Designing a minibinder against a Bacillales group-specific protein

The binder covers a helical surface of the target, a group-specific protein from Bacillales. Methionines, isoleucines and aromatic residues lie exposed there, among acidic and basic side chains. The binder has 76 residues and meets this surface mainly with its first and third helices.

Target sequence: MKINFTKKQYETLFKMVQYGYWVASDTENNKEFGELEQYINSHAKDFGIEGVQFEPEYELYDISRELEDQLHKVIDEYEEGVFQDKLAYHMARKEFIAESEKHDYNQEEAMKRIMELEEKYHLHIEEHGIQKLKIEE

Starting binder sequence: GSEERKISFHRLAQIWLWRIEFLLPDATEEELRFFLEQQAIHHDDYVNDKITYKELNEKLAEVFKEILEENERRKQ

Backbone model:
């Protein structure tokens, strides 16, 4: 069975494949991901996508630096958001554990307290980034 | 949409699953699925500007309370 794409749908597919390949290539043995990425790249020009060129020396379809930078902004924003989320989560969890040595929280109270601590750390990270964080030795 | 970028369903789900895993490590797959199903409903309201981000999280805290009650009942 075959699936048809409009030019706009193919452009979206192309971006999804780039994002998926970049994420998956770091965490999986992914020969098939790379093969699909190349297949999709090889048809990009037919669908009106600029910035994909065949490189004869390497025998692959590569994306331009300009296009790569545009697409990579999406990844960069995602990575920064997740970093902030995880940092706030871990800092809140550490503080909550210390508080729970002195106070008995039921699980409902604990959830509300953790949400408060995460909000506090999110606000701090938004204002200061990691500039005020220290590693104690 | 709005002037501000809204947090995605999946990113918020990760935050809530971290909290739930920490506070209720024995939550069942059925309980976690229930949470995510309820999040989908409320997150849709948030995306459509029917509720704020604060209201979304308040509703998800109530869903967690429901899971706590079911978890405690199951253990008795």
């Amino acid at each position: 069975m075959k699936i048809n794409f409009t030019k706009k749908q193919y452009e979206t597919l192309f971006k999804m494949v780039q994002y998926g390949y970049w994420v998956a290539s770091d965490t999986e043995n992914n020969k098939e991901f790379g093969e699909l990425e190349q297949y999709i790249n090889s048809h990009a020009k037919d669908f009106g996508i600029e910035g994909v060129q065949f490189e004869p020396e390497y025998e692959l379809y590569d994306i331009s630096r300009e296009l790569e930078d545009q697409l990579h902004k999406v990844i960069d924003e995602y990575e920064e958001g997740v970093f902030q989320d995880k940092l706030a989560y871990h800092m809140a969890r550490k503080e909550f554990i210390a508080e729970s040595e002195k106070h008995d929280y039921n699980q409902e109270e604990a959830m509300k307290r953790i949400m408060e601590l995460e909000e506090k750390y999110h606000l701090h990270i938004e204002e200061h980034g990691i500039q005020k964080l220290k590693i104690e030795e | 949409g709005s002037e501000e970028r809204k947090i995605s369903f999946h990113r918020l789900a990760q935050i809530w699953l971290w909290r739930i895993e920490f506070l209720l490590p024995d939550a069942t797959e059925e309980e976690l699925r229930f949470f995510l199903e309820q999040q989908a409903i409320h997150h849709d309201d948030y995306v459509n500007d029917k509720i704020t981000y604060k209201e979304l999280n308040e509703k998800l805290a109530e869903v967690f309370k429901e899971i706590l009650e079911e978890n405690e009942r199951r253990k008795q």

All structures and binding changes here are computed by a model that scores predicted interfaces, and none is measured. Each variant carries one edit to the binder and is compared with the reference, the best design up to that point, which at first is the starting binder.

W16L, in helix 1, ranks far worse. The binder's W16 rests against the target's M111 and M115, and with leucine in its place the model cannot settle on a reliable arrangement of the complex. Flexible methionine side chains fit well against a broad aromatic face, so the smaller leucine may leave too little surface for them, although there are no dependable new contacts to check this against.

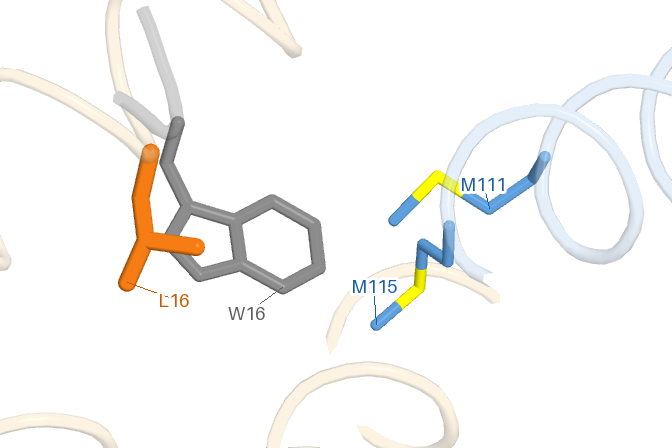
W16L is shown with the target's M111 and M115, with the old side chain in gray, the new one in orange and target residues in blue. The close-ups each come from a single predicted structure, whose polar contacts are dashed; the text follows the consensus of the predictions, so the two can differ.

With R5I, predicted binding is essentially unchanged. R5 sits in a loop near the binder's N-terminus and forms a salt bridge with the target's E77, whereas isoleucine makes no lasting contact with the target. A charge pair on a loop is probably mobile and competes with water, which would explain why losing it costs so little. The reference keeps R5.

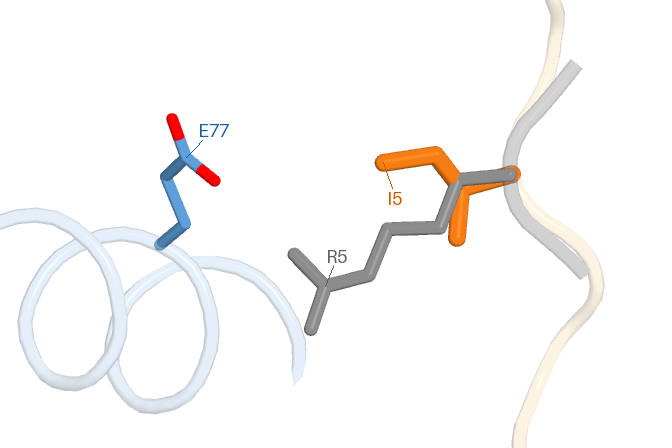
R5I is shown with the target's E77.

N57Y, in helix 3, sends computed binding sharply down. The asparagine only grazes the target's M115, while tyrosine lies against it. An aromatic ring beside a methionine is usually favorable, so the added contact does not explain the result. The bulky ring may be hard to accommodate at this spot.

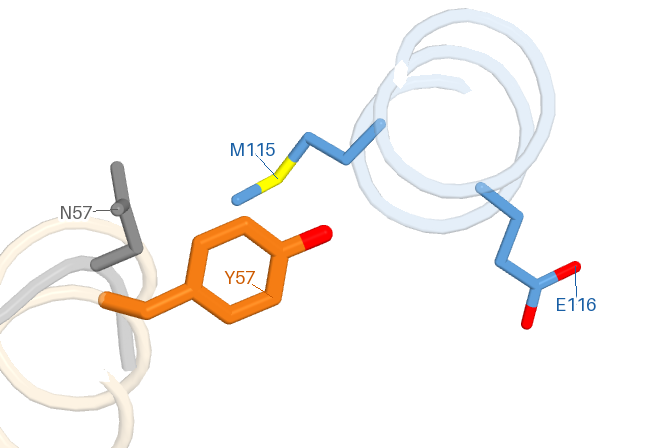
N57Y is shown with the target's M115 and E116.

L68I ranks about level with the reference. The leucine, in helix 3, touches the target's Q107 and E108, and isoleucine retains only the contact with Q107. The two side chains have the same size and hydrophobic character but branch differently, and their exact shape seems to matter little against these polar neighbors. L68 stays.

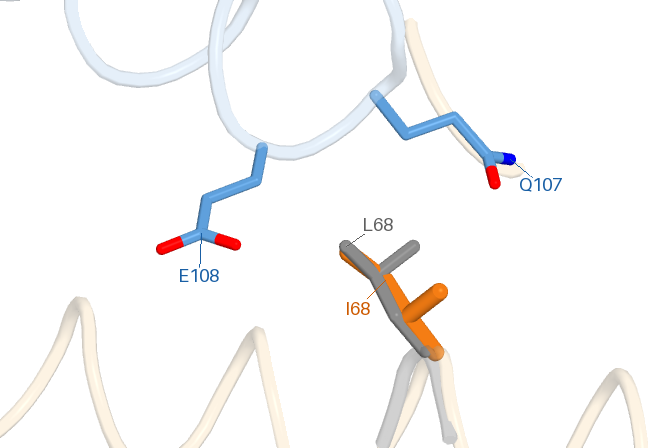
L68I is shown with the target's Q107 and E108.

K65R makes no real difference to computed binding. In helix 3, both the lysine and the arginine lie against the target's E108. Each offers a long, flexible chain with a positive tip beside an acidic residue, so the exchange preserves the local chemistry. The edit is not carried forward.

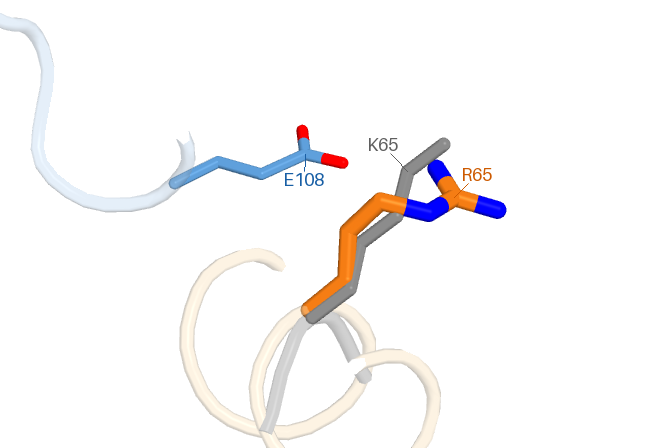
K65R is shown with the target's E108.

After W18Y, the binder is about as likely to bind as before, by the model. W18, in helix 1, spans the target's D85, K86 and Y89. The smaller tyrosine still reaches K86 and Y89 but no longer touches D85. This suggests that the full width of the tryptophan ring is not needed on such a polar patch. The reference is unchanged.

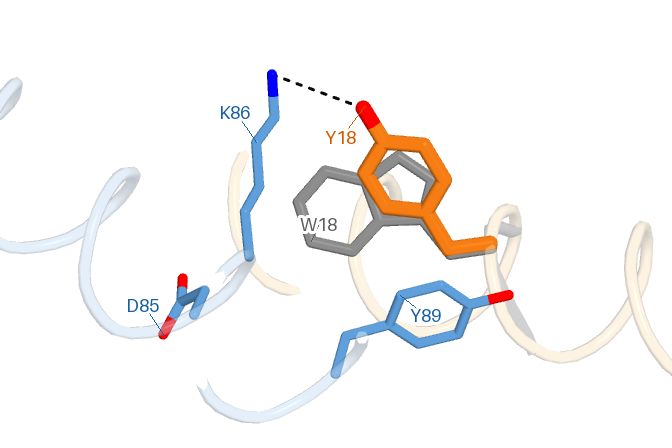
W18Y is shown with the target's D85, K86 and Y89.

Predicted binding is reduced by F64Y. The binder's F64, in helix 3, sits against the target's M111. Tyrosine keeps that contact and adds a hydrogen bond to the target's Q107, and the binder's R19 gains contact with the target's E118. These gains do not account for the decline. One possibility is that the hydroxyl loses more by leaving water, or by crowding its neighbors, than the hydrogen bond repays.

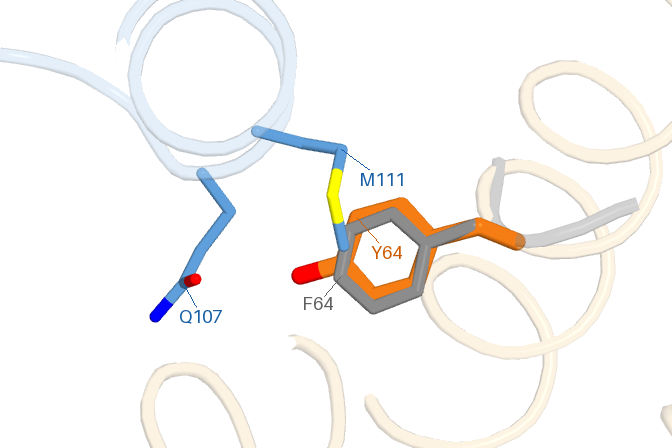
F64Y is shown with the target's Q107 and M111.

The variant L23N ranks worse. L23, in helix 1, nestles among the target's A110, M111 and I114 and makes a backbone hydrogen bond to the target's Q107. Asparagine keeps the hydrogen bond and the M111 contact but loses A110 and I114, while the binder's R19 again picks up the target's E118. A polar amide is probably a poor substitute for leucine in this nonpolar recess, even though it is of similar size.

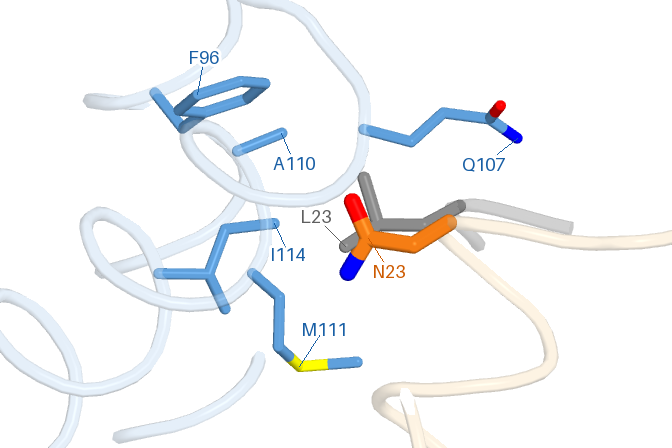
L23N is shown with the target's F96, Q107, A110, M111 and I114.

With A61F, computed binding goes up. The alanine, in helix 3, scarcely reaches the target's M115, whereas phenylalanine contacts the target's E108, M111, K112 and M115. The ring appears to fill unused space, meeting the methionines along with the glutamate and lysine, whose side chains have nonpolar stems. This variant becomes the reference, and F61 is carried forward.

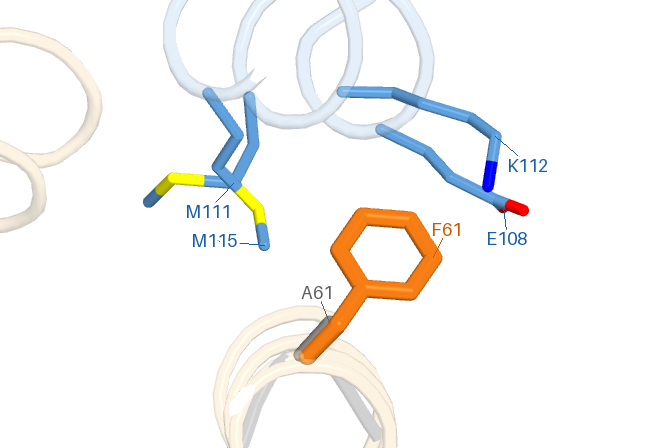
A61F is shown with the target's E108, M111, K112 and M115.

L23Y leaves the binder much less likely to bind, by the model. Tyrosine retains the leucine's contacts with the target's A110, M111 and I114 and the backbone hydrogen bond to Q107, and it also reaches the target's F96. Elsewhere, however, the binder's F22 loses the target's I114 and the binder's R11 loses the target's Y78. Losses at separate points along helix 1 suggest that an oversized side chain shifts the way the helix sits.

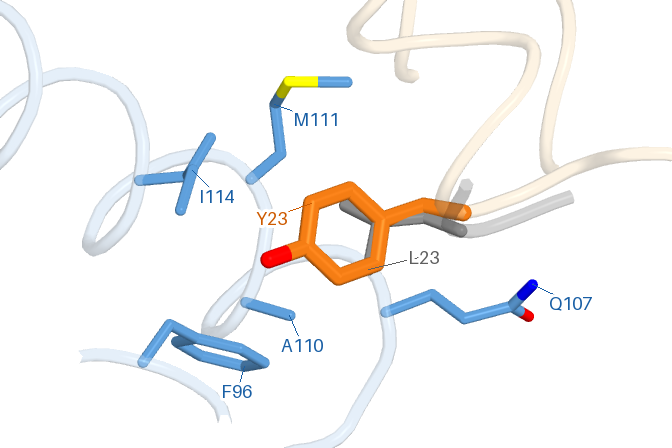
L23Y is shown with the target's F96, Q107, A110, M111 and I114.

Computed binding goes down with L23F. Like tyrosine, phenylalanine adds the target's F96 to the contacts that leucine makes, but this time there are no accompanying losses elsewhere. The contacts alone therefore do not explain the drop. Taken together, the edits at position 23 suggest a snug nonpolar site where asparagine is too polar, a ring is too bulky and a ring with a hydroxyl fits worse still.

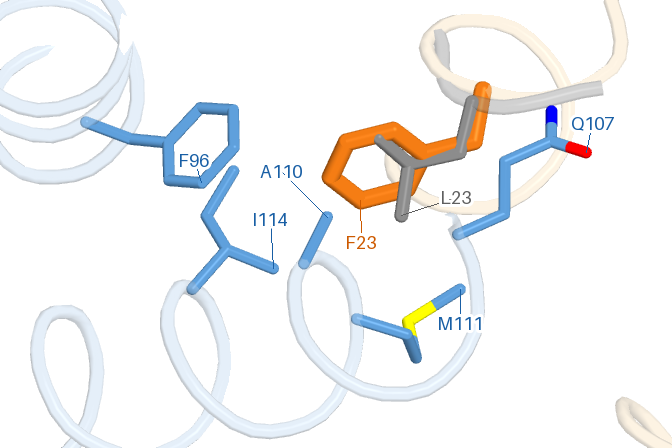
L23F is shown with the target's F96, Q107, A110, M111 and I114.

F22Q reduces predicted binding. The binder's F22, in helix 1, lies against the target's R93, F96, I97 and I114, and glutamine holds on to R93 alone. Every lost partner is hydrophobic. The likely reason for the decline is that a narrow, polar side chain cannot cover this patch as a flat, nonpolar ring does.

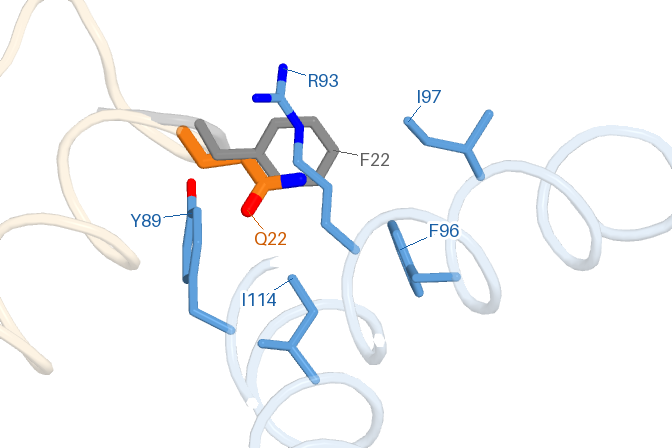
F22Q is shown with the target's Y89, R93, F96, I97 and I114.

F61T ranks below the reference. Where phenylalanine spans the target's E108, M111, K112 and M115, threonine touches only K112. The binder's N57 gains contact with M115, but the salt bridges from the binder's R5 to the target's E77 and from the binder's K65 to E108 disappear. As with alanine, a short side chain at position 61 seems unable to cover the methionines, which supports the value of a large nonpolar group here.

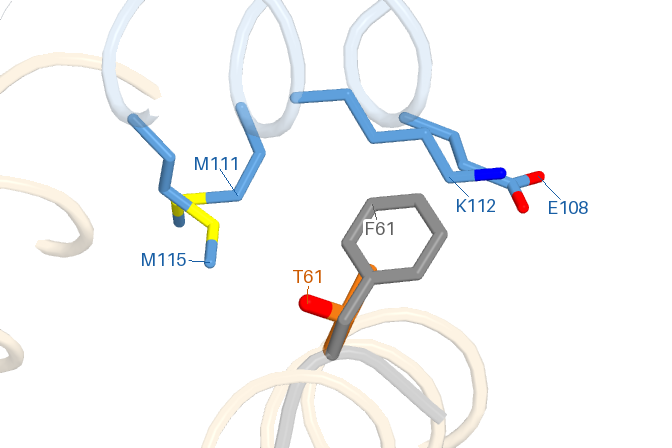
F61T is shown with the target's E108, M111, K112 and M115.

For F64T, predicted binding is greatly reduced. The phenylalanine's contact with the target's M111 dwindles to a faint one with threonine. The binder's R11 also loses the target's Y78, while the binder's R19 gains the target's E118. Threonine probably leaves a gap beside M111, and its branching near the backbone is less suited to a helix. Since tyrosine also ranks worse, position 64 appears to need a side chain that is both large and nonpolar.

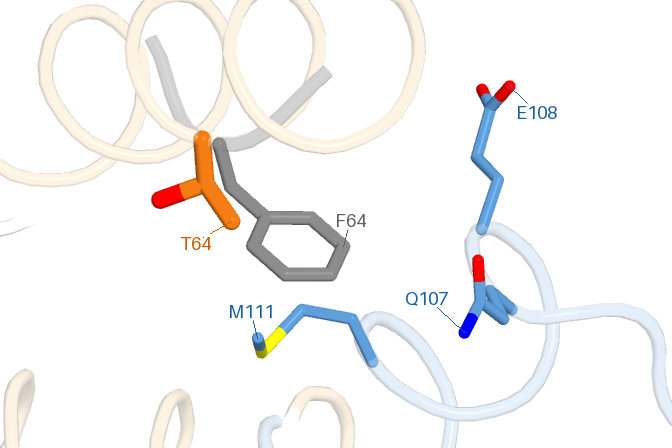
F64T is shown with the target's Q107, E108 and M111.

K65Q leaves computed binding about where it was. In the current reference, the binder's K65 both touches the target's E108 and forms a salt bridge with it. Glutamine stays alongside E108 and makes a hydrogen bond instead, and the binder's R19 gains contact with the target's E118. Lysine, arginine and glutamine all fare similarly, so a long polar side chain seems sufficient, with or without a charge. The reference keeps K65.

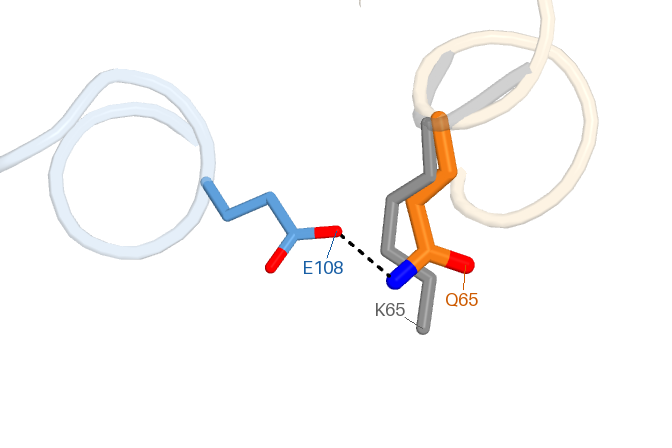
K65Q is shown with the target's E108.

N57S ranks much the same as the reference. Serine, like asparagine, only brushes the target's M115. Set beside the tyrosine result, this suggests that position 57 contributes little directly and accepts a small polar residue more readily than a large ring. N57 is retained.

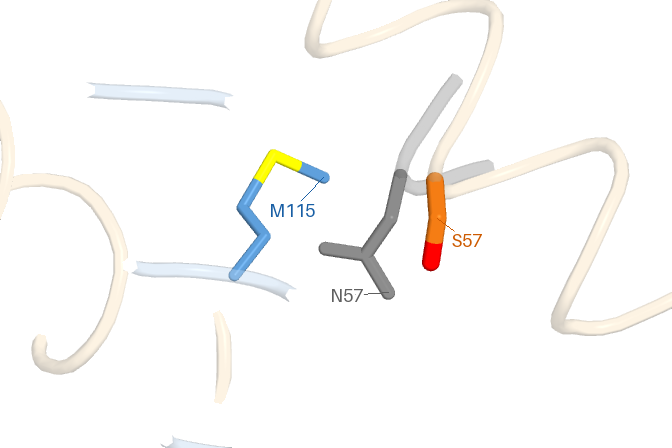
N57S is shown with the target's M115.

W18R makes the binder more likely to bind, by the model. Tryptophan touches the target's D85, K86 and Y89, whereas arginine touches only Y89, so the gain does not come from added contacts. Arginine can lie favorably against an aromatic ring while remaining well hydrated, and it may suit this polar patch better than tryptophan or tyrosine. No salt bridge to D85 appears, and the explanation remains tentative. This variant becomes the reference, carrying both F61 and R18.

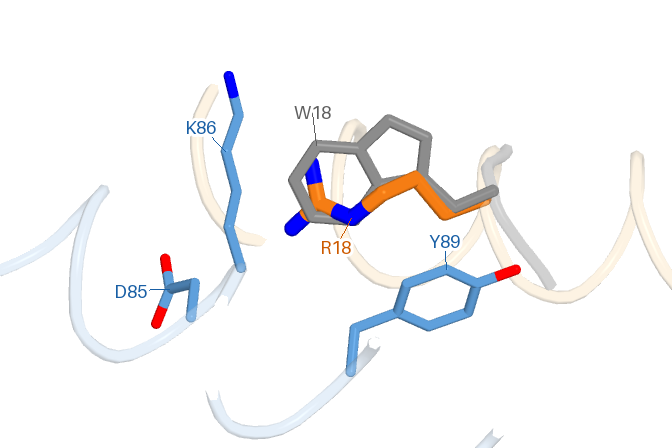
W18R is shown with the target's D85, K86 and Y89.

Predicted binding holds roughly steady with I15K. The isoleucine, in helix 1, rests against the target's D85, and lysine does the same without forming a salt bridge. The carbon chain of lysine can apparently stand in for isoleucine here, and placing a positive charge near an acid brings no clear benefit in itself. I15 stays.

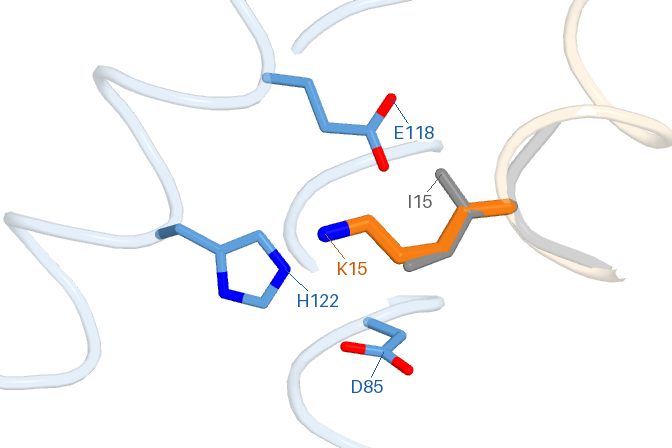
I15K is shown with the target's D85, E118 and H122.

With R11K, the binder ranks worse. In the current reference, R11 in helix 1 lies against the target's Y78, G81 and V82, donates a hydrogen bond to the backbone of G81 and forms a salt bridge with D85. Lysine keeps only the salt bridge. The binder's I15 also loses its contact with D85, and the binder's R5 loses its salt bridge to the target's E77. Because the charge is preserved, the difference probably lies in arginine's flat guanidinium group, which can rest on the helix surface and donate hydrogen bonds in several directions.

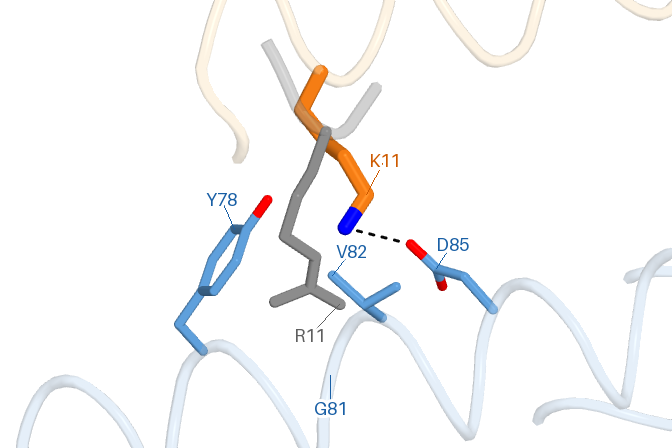
R11K is shown with the target's Y78, G81, V82 and D85.

The best design overall is the starting binder with A61F and W18R. It ranks far better than the start, and the model is confident in its predicted interface.

Final binder sequence: GSEERKISFHRLAQIWLRRIEFLLPDATEEELRFFLEQQAIHHDDYVNDKITYKELNEKLFEVFKEILEENERRKQ

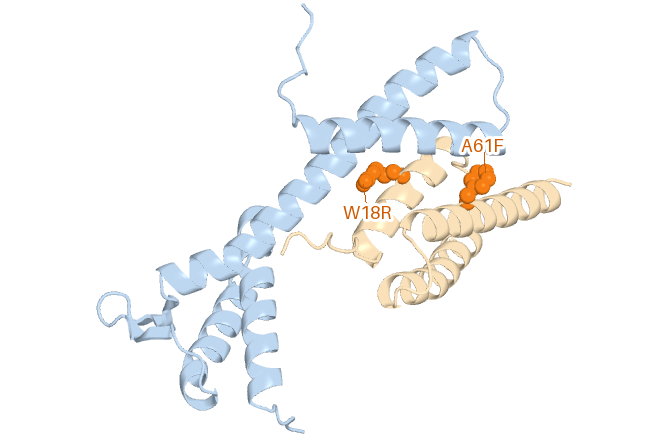
The whole final complex is shown with the target in pale blue, the binder in pale orange and the side chains that differ from the start as orange spheres.

On this target, the predictions favor well-fitted nonpolar cover for M111, M115 and the neighboring patch of F96, I97, A110 and I114. The binder supplies it with tryptophan at 16 and phenylalanine at 61 against both methionines, phenylalanine at 64 against M111, phenylalanine at 22 against F96, I97 and I114, and leucine at 23 against A110, M111 and I114. The binder's R19 borders this area and pairs with the target's E118, but it is never edited, so its contribution is untested.

On the more polar stretch, the predictions favor arginine at binder position 11, where it engages the target's G81 backbone and D85, and at position 18, against the target's Y89. Binder positions 5, 15, 65 and 68 tolerate the edits tried, and position 57 accepts either asparagine or serine.

The changes that the predictions disfavor are smaller or more polar side chains in place of the aromatics at binder positions 16, 22, 61 and 64, a ring or a polar amide at 23, a bulky ring at 57, and lysine at 11. An added contact or hydrogen bond is not enough to improve predicted binding here, and the model appears to reward side chains whose size and polarity match the surface they cover.